# Substitutions in an antibody Fv directed at a Nocardia NTF2 family protein

## The covered surface

The binder covers a surface of three parts on a nuclear transport factor 2 (NTF2) family protein from Nocardia: a helical face rich in charged residues, a largely nonpolar patch of loops, and a stretch of strands. No experimental measurements are used, so all structures and binding effects are computational predictions.

Target, possibly one domain of the full protein: MGAENYKQLMQTVFAELAQGRPARLFEIMADDCRWTVIGTTPWSGHHAGRQAIDDFVEMVDRRFTGRITSTADRFIAEGEYVVVQFHGHATTTEGRPYNNTYCWVCRLIDGKLRQITEYADTQLAMTTLFSS

Starting Fv: VH: DVQLQESGPSLVKPSQTLSLTCSVTGDSVTGDIWSWIRKFPGNRLEYMGYVDWEGGTYYNPSLKSRISITRDTSKNQYYLDLNSVTTEDTATYYCANWNLNYWGQGTLVTVSA VL: DIVLTQSPATLSVTPGNSVSLSCRASQSILEFLHWYQQKSHESPRLLIKYADKLNSGIPSRFSGSGSGTDFTLSINSVETEDFGMYFCQQSFQRNPTFGGGTKLEIK

Predicted complex (target, then binder):
Amino acid sequence: MGAENYKQLMQTVFAELAQGRPARLFEIMADDCRWTVIGTTPWSGHHAGRQAIDDFVEMVDRRFTGRITSTADRFIAEGEYVVVQFHGHATTTEGRPYNNTYCWVCRLIDGKLRQITEYADTQLAMTTLFSS
Amino acid sequence: DVQLQESGPSLVKPSQTLSLTCSVTGDSVTGDIWSWIRKFPGNRLEYMGYVDWEGGTYYNPSLKSRISITRDTSKNQYYLDLNSVTTEDTATYYCANWNLNYWGQGTLVTVSA
Amino acid sequence: DIVLTQSPATLSVTPGNSVSLSCRASQSILEFLHWYQQKSHESPRLLIKYADKLNSGIPSRFSGSGSGTDFTLSINSVETEDFGMYFCQQSFQRNPTFGGGTKLEIK
């Protein structure tokens, strides 16, 4: 599968994410997918494999009420990689907006998503999600 | 399945450098973040630091002037060097992955004259 | 650093009875608390992630609860293989810290 086909696949995934529908993202994940979140926040680190990713996603979902949407701003593809810049909309269970800006570096192999490296505003995360 | 195994000397003299190797199988050393943890007599656990997939490091501030964690991607190994040891560094040393769900069996290192 | 205080230091139980182990954090760590078992001459084994998530391959008699500063590991109907040390560990800060442990021993 070439880079243009991977770009189109990720465009389909983000069309659903923009509507708050993450199912397509999880369908294309390989069983050994690794989701790395940069920084030193409590969510930061290496979430490897289906169970770890499911646990991470549930942990994220607990923080928010209503839909979490992600709107792509730009797709860049080369080789096995698709880079997606996007912005998110979410509301915490305390009613605070959490509208971060993201960059995912995604690696696709054999039509499956194998790696996500997630870059984001970690200061916003710390002040909005993890302040006590 | 990921497997980790520590190797190195069991006895080190005070003021020397304690050097340990962790051999990783079932994953690449560039495929995760790899940690060192130690357990003192009396069951106290201390996180020592890690090396990430790009070779960047983090060290526990209490050890920062004495600790070095490195890796060799061709051997699929990573290493702990702890300088200027004292008898207070006597512990069982473990290698582990980032999530601390894969651990080596541990190696007891005694620091004594 | 965040201090984790485990109590009791030692807990004696007859197999078949249920127990609860306590871990208290010096500040809120939200749900970022994990539980480990370590038997004599073995490496630590992850039991519970993120306060209440059972790790793969761990028997369902283990469960966790709590958030913020107060956390509990529960073992329903203790089996003979459950005796050993139990540690909590926080991942809220970049420098993880461990509790001092609870020894679970046969009564």

The prefixes H: and L: mark the binder's heavy and light chains, each numbered sequentially rather than by an antibody scheme. Residues without a prefix belong to the target.

At the start, the light chain meets D55, E58, M59, R62 and R63 on the helical face, and T40, P42, W43 and F130 in the loops. The heavy chain lies over the strand residues R34, T36, G45 and H46. Each design is compared with the baseline, meaning the best design up to that point.

## The helical face and adjoining loops

Design 1 combines H:N101R, L:E31D and L:R94Q. In the starting Fv, H:N101 has no stable target contact, L:E31 forms a salt bridge with R63, and L:R94 rests against T40. After these substitutions, the binder is predicted to show a large gain in affinity, and all three are carried into the new baseline.

L:D31 pairs with both R62 and R63, H:R101 grazes D55, and L:Q94 keeps the T40 contact. Nearby, L:K49 settles against D55 and L:Y50 gains a backbone hydrogen bond with R62, while L:F32 loses W43. The shorter acid may sit better between the two arginines, although no single substitution can be credited.

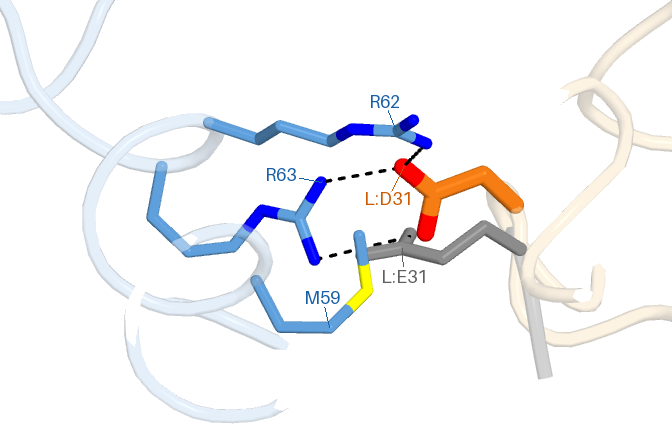
L:E31D beside M59, R62 and R63, with the old side chain gray, the new one orange and target residues blue, as in all close-ups. The close-ups each come from a single predicted structure, whose polar contacts are dashed; some don't hold up in repeat predictions, and the text doesn't count them.

Design 2 makes H:D32S, H:R101L and L:F92Y. H:D32 has no persistent contact, H:R101 lies at the edge of D55, and L:F92 packs against P42 and F130. Relative to the baseline, the set sharply lowers predicted affinity.

H:S32 brushes H46 and H:L101 makes no lasting contact. L:Y92 keeps P42, but hydrogen-bonds to the backbone of F130 instead of packing against that residue. Trading nonpolar packing for a polar bond may be costly, as may removing a positive charge near D55.

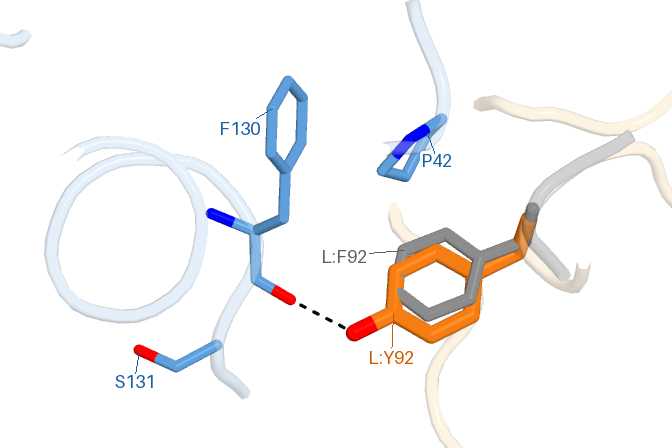
L:F92Y with P42, F130 and S131.

Design 3 makes only L:D52Q, at a CDR-L2 aspartate that forms a salt bridge with R62. With this substitution introduced, predicted affinity falls steeply.

No reliable pose is obtained, so the new contacts are unknown. Glutamine can form hydrogen bonds but is neutral, which suggests that R62 needs a negatively charged partner here.

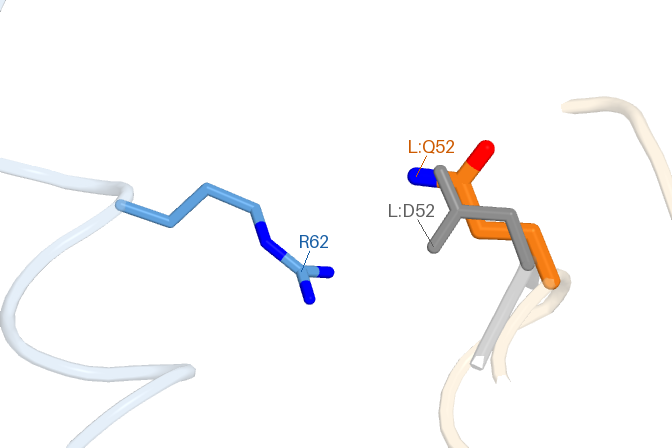
L:D52Q with R62.

Design 4 combines H:D27N, H:D32E and L:F32M. Neither aspartate holds a stable contact in the baseline, although H:D27 pairs with R34 in the starting Fv. L:F32 lies against P42, M59 and F130. After these substitutions, the binder is expected to show a large loss in affinity.

Again the complex cannot be placed with confidence. A flexible methionine may poorly replace a ring that joins three nonpolar residues, but the heavy-chain changes could also contribute.

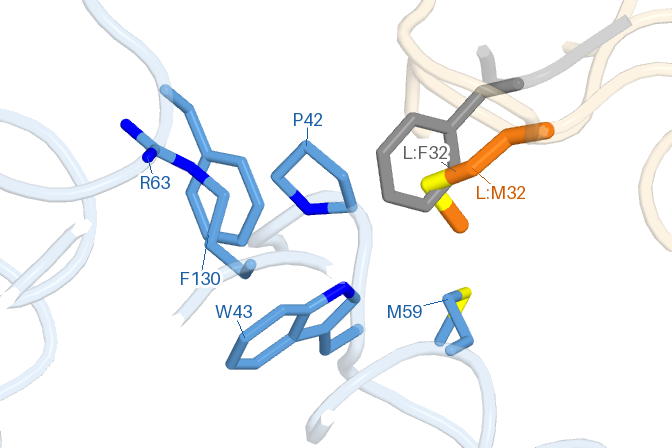
L:F32M with P42, W43, M59, R63 and F130.

## CDR-H1 and the strands

Design 5 makes H:D32G alone, removing a side chain that has no consistent target partner. Against the baseline, the substitution lowers predicted affinity.

The glycine comes only marginally into contact with H46, and the contacts do not explain the loss. Aspartate may help to shape the loop.

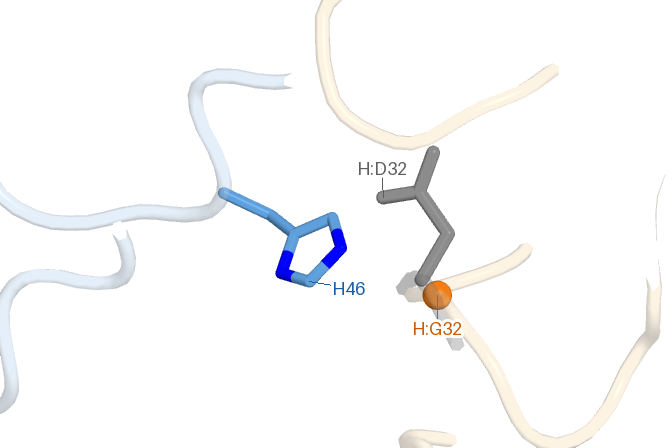
H:D32G with H46.

Design 6 joins H:D27F, H:G31D and L:S56M. H:D27 is unengaged, H:G31 skims R34, and L:S56 skims Q51. With these substitutions introduced, computed affinity falls.

H:F27 finds no surface to pack against, H:D31 forms no salt bridge with R34, and L:M56 remains peripheral to Q51. The larger side chains add no interaction, and the cause of the loss is unclear.

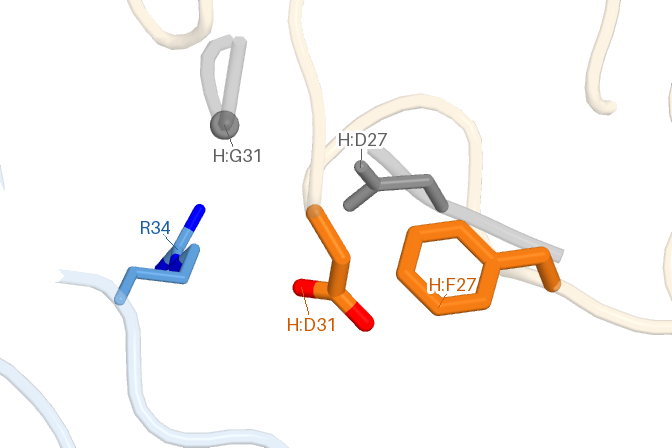
H:G31D and H:D27F with R34.

## Light-chain packing on the loops and helix

Design 7 makes L:F92M, replacing the CDR-L3 ring that spans P42 and F130. After this substitution, the binder is predicted to show a large loss in affinity.

Methionine retains F130 but loses P42. Some contacts appear elsewhere, but L:Q94 leaves T40, and L:K53 loses its salt bridge with D55 and approaches the like-charged R62. Proline packs well against aromatic faces, so the phenylalanine probably helps to seat the light chain in a way that nonpolar character alone cannot.

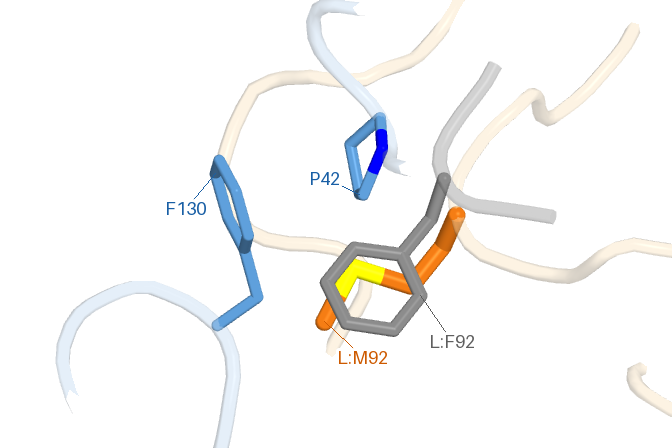
L:F92M with P42 and F130.

Design 8 combines L:S28T, L:Y50W and L:F92W. L:S28 grazes S132, L:Y50 packs against M59 and has a backbone hydrogen bond with R62, and L:F92 contacts P42 and F130. Compared with the baseline, the combination greatly lowers modelled affinity.

All three positions keep their contacts, and L:W50 adds packing against R62. However, H:W98 loses G45, L:K53 loses D55, and L:Q94 loses T40. The bulkier rings may displace the binder enough to disturb these other interactions.

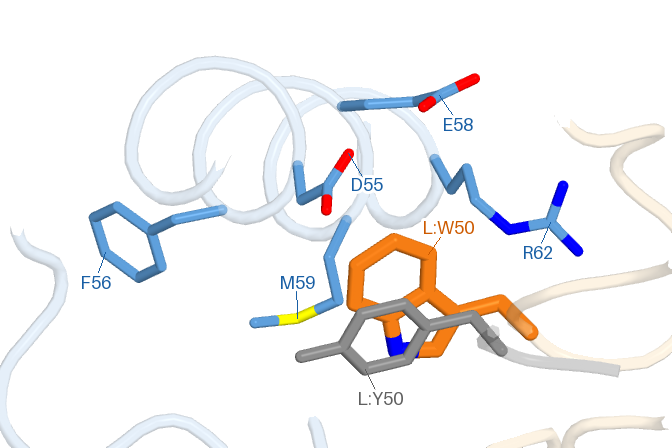
L:Y50W with D55, F56, E58, M59 and R62.

Design 9 alters CDR-L2 through L:Y50M, L:D52W and L:K53N. L:Y50 engages M59 and R62, L:D52 pairs with R62, and L:K53 bridges D55 and E58. With these substitutions introduced, predicted affinity falls sharply.

L:M50 preserves the tyrosine's contacts. L:W52 merely lies against R62, and L:N53 only brushes E58 and R62. The loss of three salt bridges is the likely cause, consistent with the result for L:D52Q.

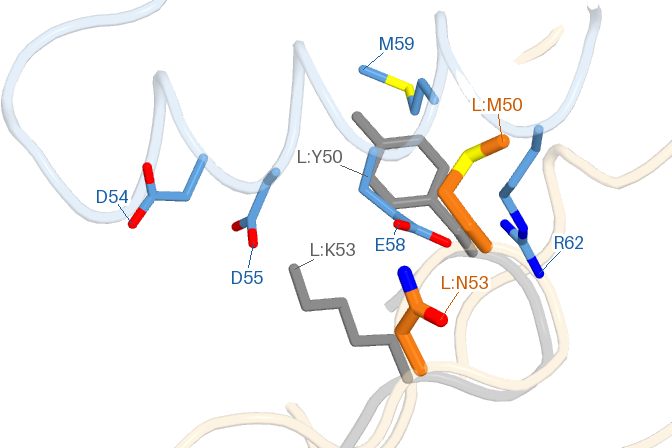
L:K53N and L:Y50M with D54, D55, E58, M59 and R62.

Design 10 makes L:L30F, at a CDR-L1 leucine that rests against F130. After this substitution, the binder is expected to show a loss in affinity.

The ring still meets F130, and L:F32 regains W43, but the adjacent L:D31 loses its salt bridge with R63. The larger residue may shift the loop at the expense of that pairing.

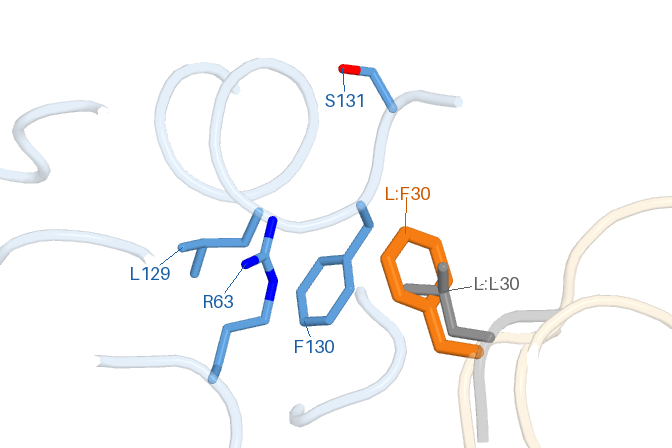
L:L30F with R63, L129, F130 and S131.

## Heavy-chain loops and the light-chain loop patch

Design 11 makes H:I33A, at a CDR-H1 isoleucine with no stable target contact. Against the baseline, the substitution greatly raises predicted affinity, and it is carried forward in the new baseline.

H:A33 packs against H46, as H:Y50 and H:D52 now do too, and H:D32 meets A48. The branched isoleucine probably holds the heavy chain away from the strands, whereas a methyl group lets several residues close around the histidine.

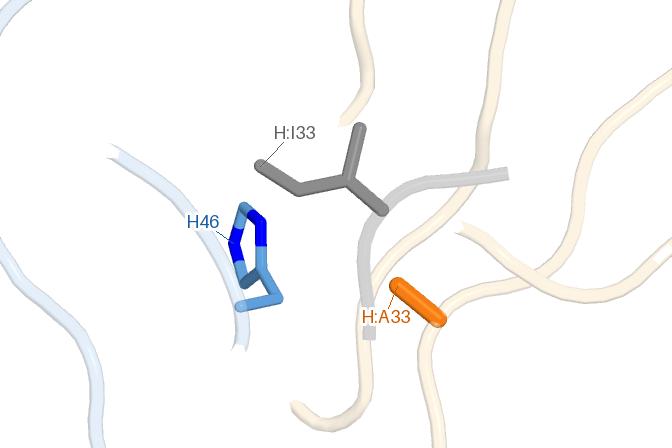
H:I33A with H46.

Design 12 makes L:S91I, where the serine only grazes P42. With this substitution introduced, predicted affinity holds about steady, and the baseline is retained.

Isoleucine is equally marginal to P42, while H:E54 gains a hydrogen bond with Q115 elsewhere. The position appears to tolerate the added bulk without using it for packing.

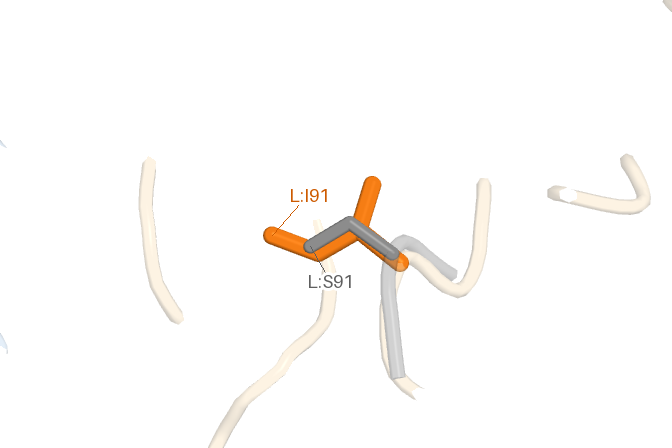
L:S91I, with no target residue near enough to be drawn.

Design 13 makes H:Y50R, replacing a CDR-H2 ring that now lies against H46. After this substitution, the binder is predicted to show a loss in affinity.

Arginine establishes no lasting target contact. A flexible, charged side chain seems a poor replacement for an aromatic surface beside the histidine.

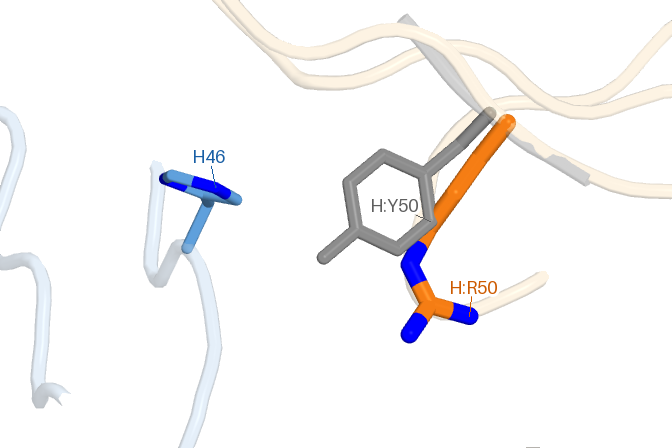
H:Y50R with H46.

Design 14 makes H:D32T, at an aspartate that now packs against A48. Relative to the baseline, the substitution lowers computed affinity.

Threonine retains only a glancing contact with A48. Since glycine is also unfavorable here, even before that contact forms, aspartate may contribute through charge or loop conformation as well as packing.

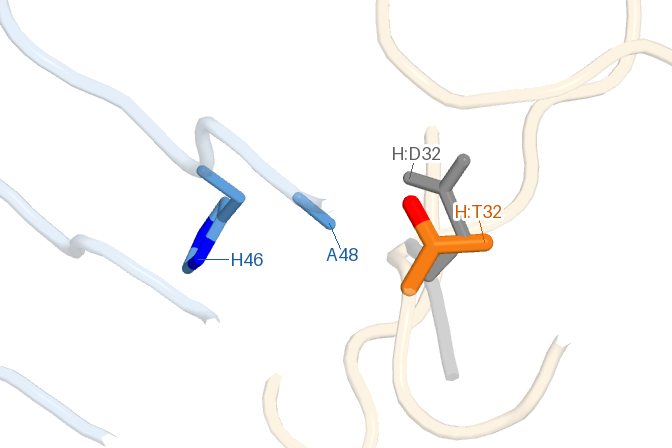
H:D32T with H46 and A48.

Design 15 combines L:L30S, L:D31W and L:S91Y. L:L30 packs against F130, L:D31 pairs with R62 and R63, and L:S91 skims P42. With these substitutions introduced, predicted affinity falls steeply.

No dependable pose emerges. Serine offers little nonpolar surface to F130, and tryptophan cannot balance the arginines' charge. Either could explain the result, and crowding by the tyrosine is also possible.

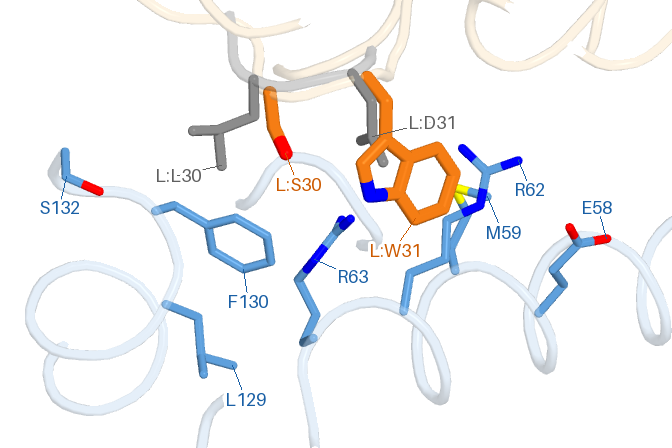
L:D31W and L:L30S, laid onto the earlier design's pose, with E58, M59, R62, R63, L129, F130 and S132.

## The resulting interface

Design 11 is the best overall, carrying H:I33A, H:N101R, L:E31D and L:R94Q. Its predicted affinity is far above that of the starting Fv, and its interface is modelled with confidence. In this complex, H:R101 hydrogen-bonds to Q51 and H:T30 makes a backbone hydrogen bond with R34.

Final Fv: VH: DVQLQESGPSLVKPSQTLSLTCSVTGDSVTGDAWSWIRKFPGNRLEYMGYVDWEGGTYYNPSLKSRISITRDTSKNQYYLDLNSVTTEDTATYYCANWNLRYWGQGTLVTVSA VL: DIVLTQSPATLSVTPGNSVSLSCRASQSILDFLHWYQQKSHESPRLLIKYADKLNSGIPSRFSGSGSGTDFTLSINSVETEDFGMYFCQQSFQQNPTFGGGTKLEIK

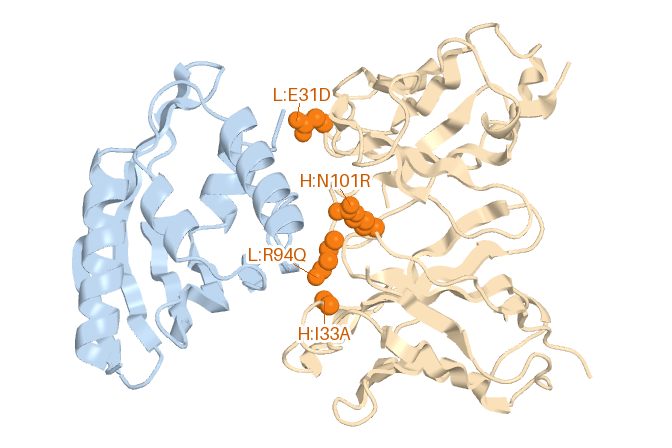
The whole final complex, with the target pale blue, the binder pale orange, and side chains that differ from the start as orange spheres.

On the helical face, the predictions favor complementary charges: aspartates at L:D31 and L:D52 for R62 and R63, and lysines at L:K49 and L:K53 for D55 and E58. L:Y50 covers the intervening M59.

At P42, M59 and F130, they favor nonpolar side chains of fitting size, namely the rings of L:F32 and L:F92 and the leucine L:L30. Evidence for L:F32 is less direct, because it is varied only in combination.

On the strands, they favor a small residue at H:A33, with H:D32 retained against A48 and the aromatic H:Y50, H:W53 and H:W98 around H46. The predictions argue against neutralizing the salt bridges, replacing well-seated rings with flexible side chains, and enlarging residues that already pack against the target.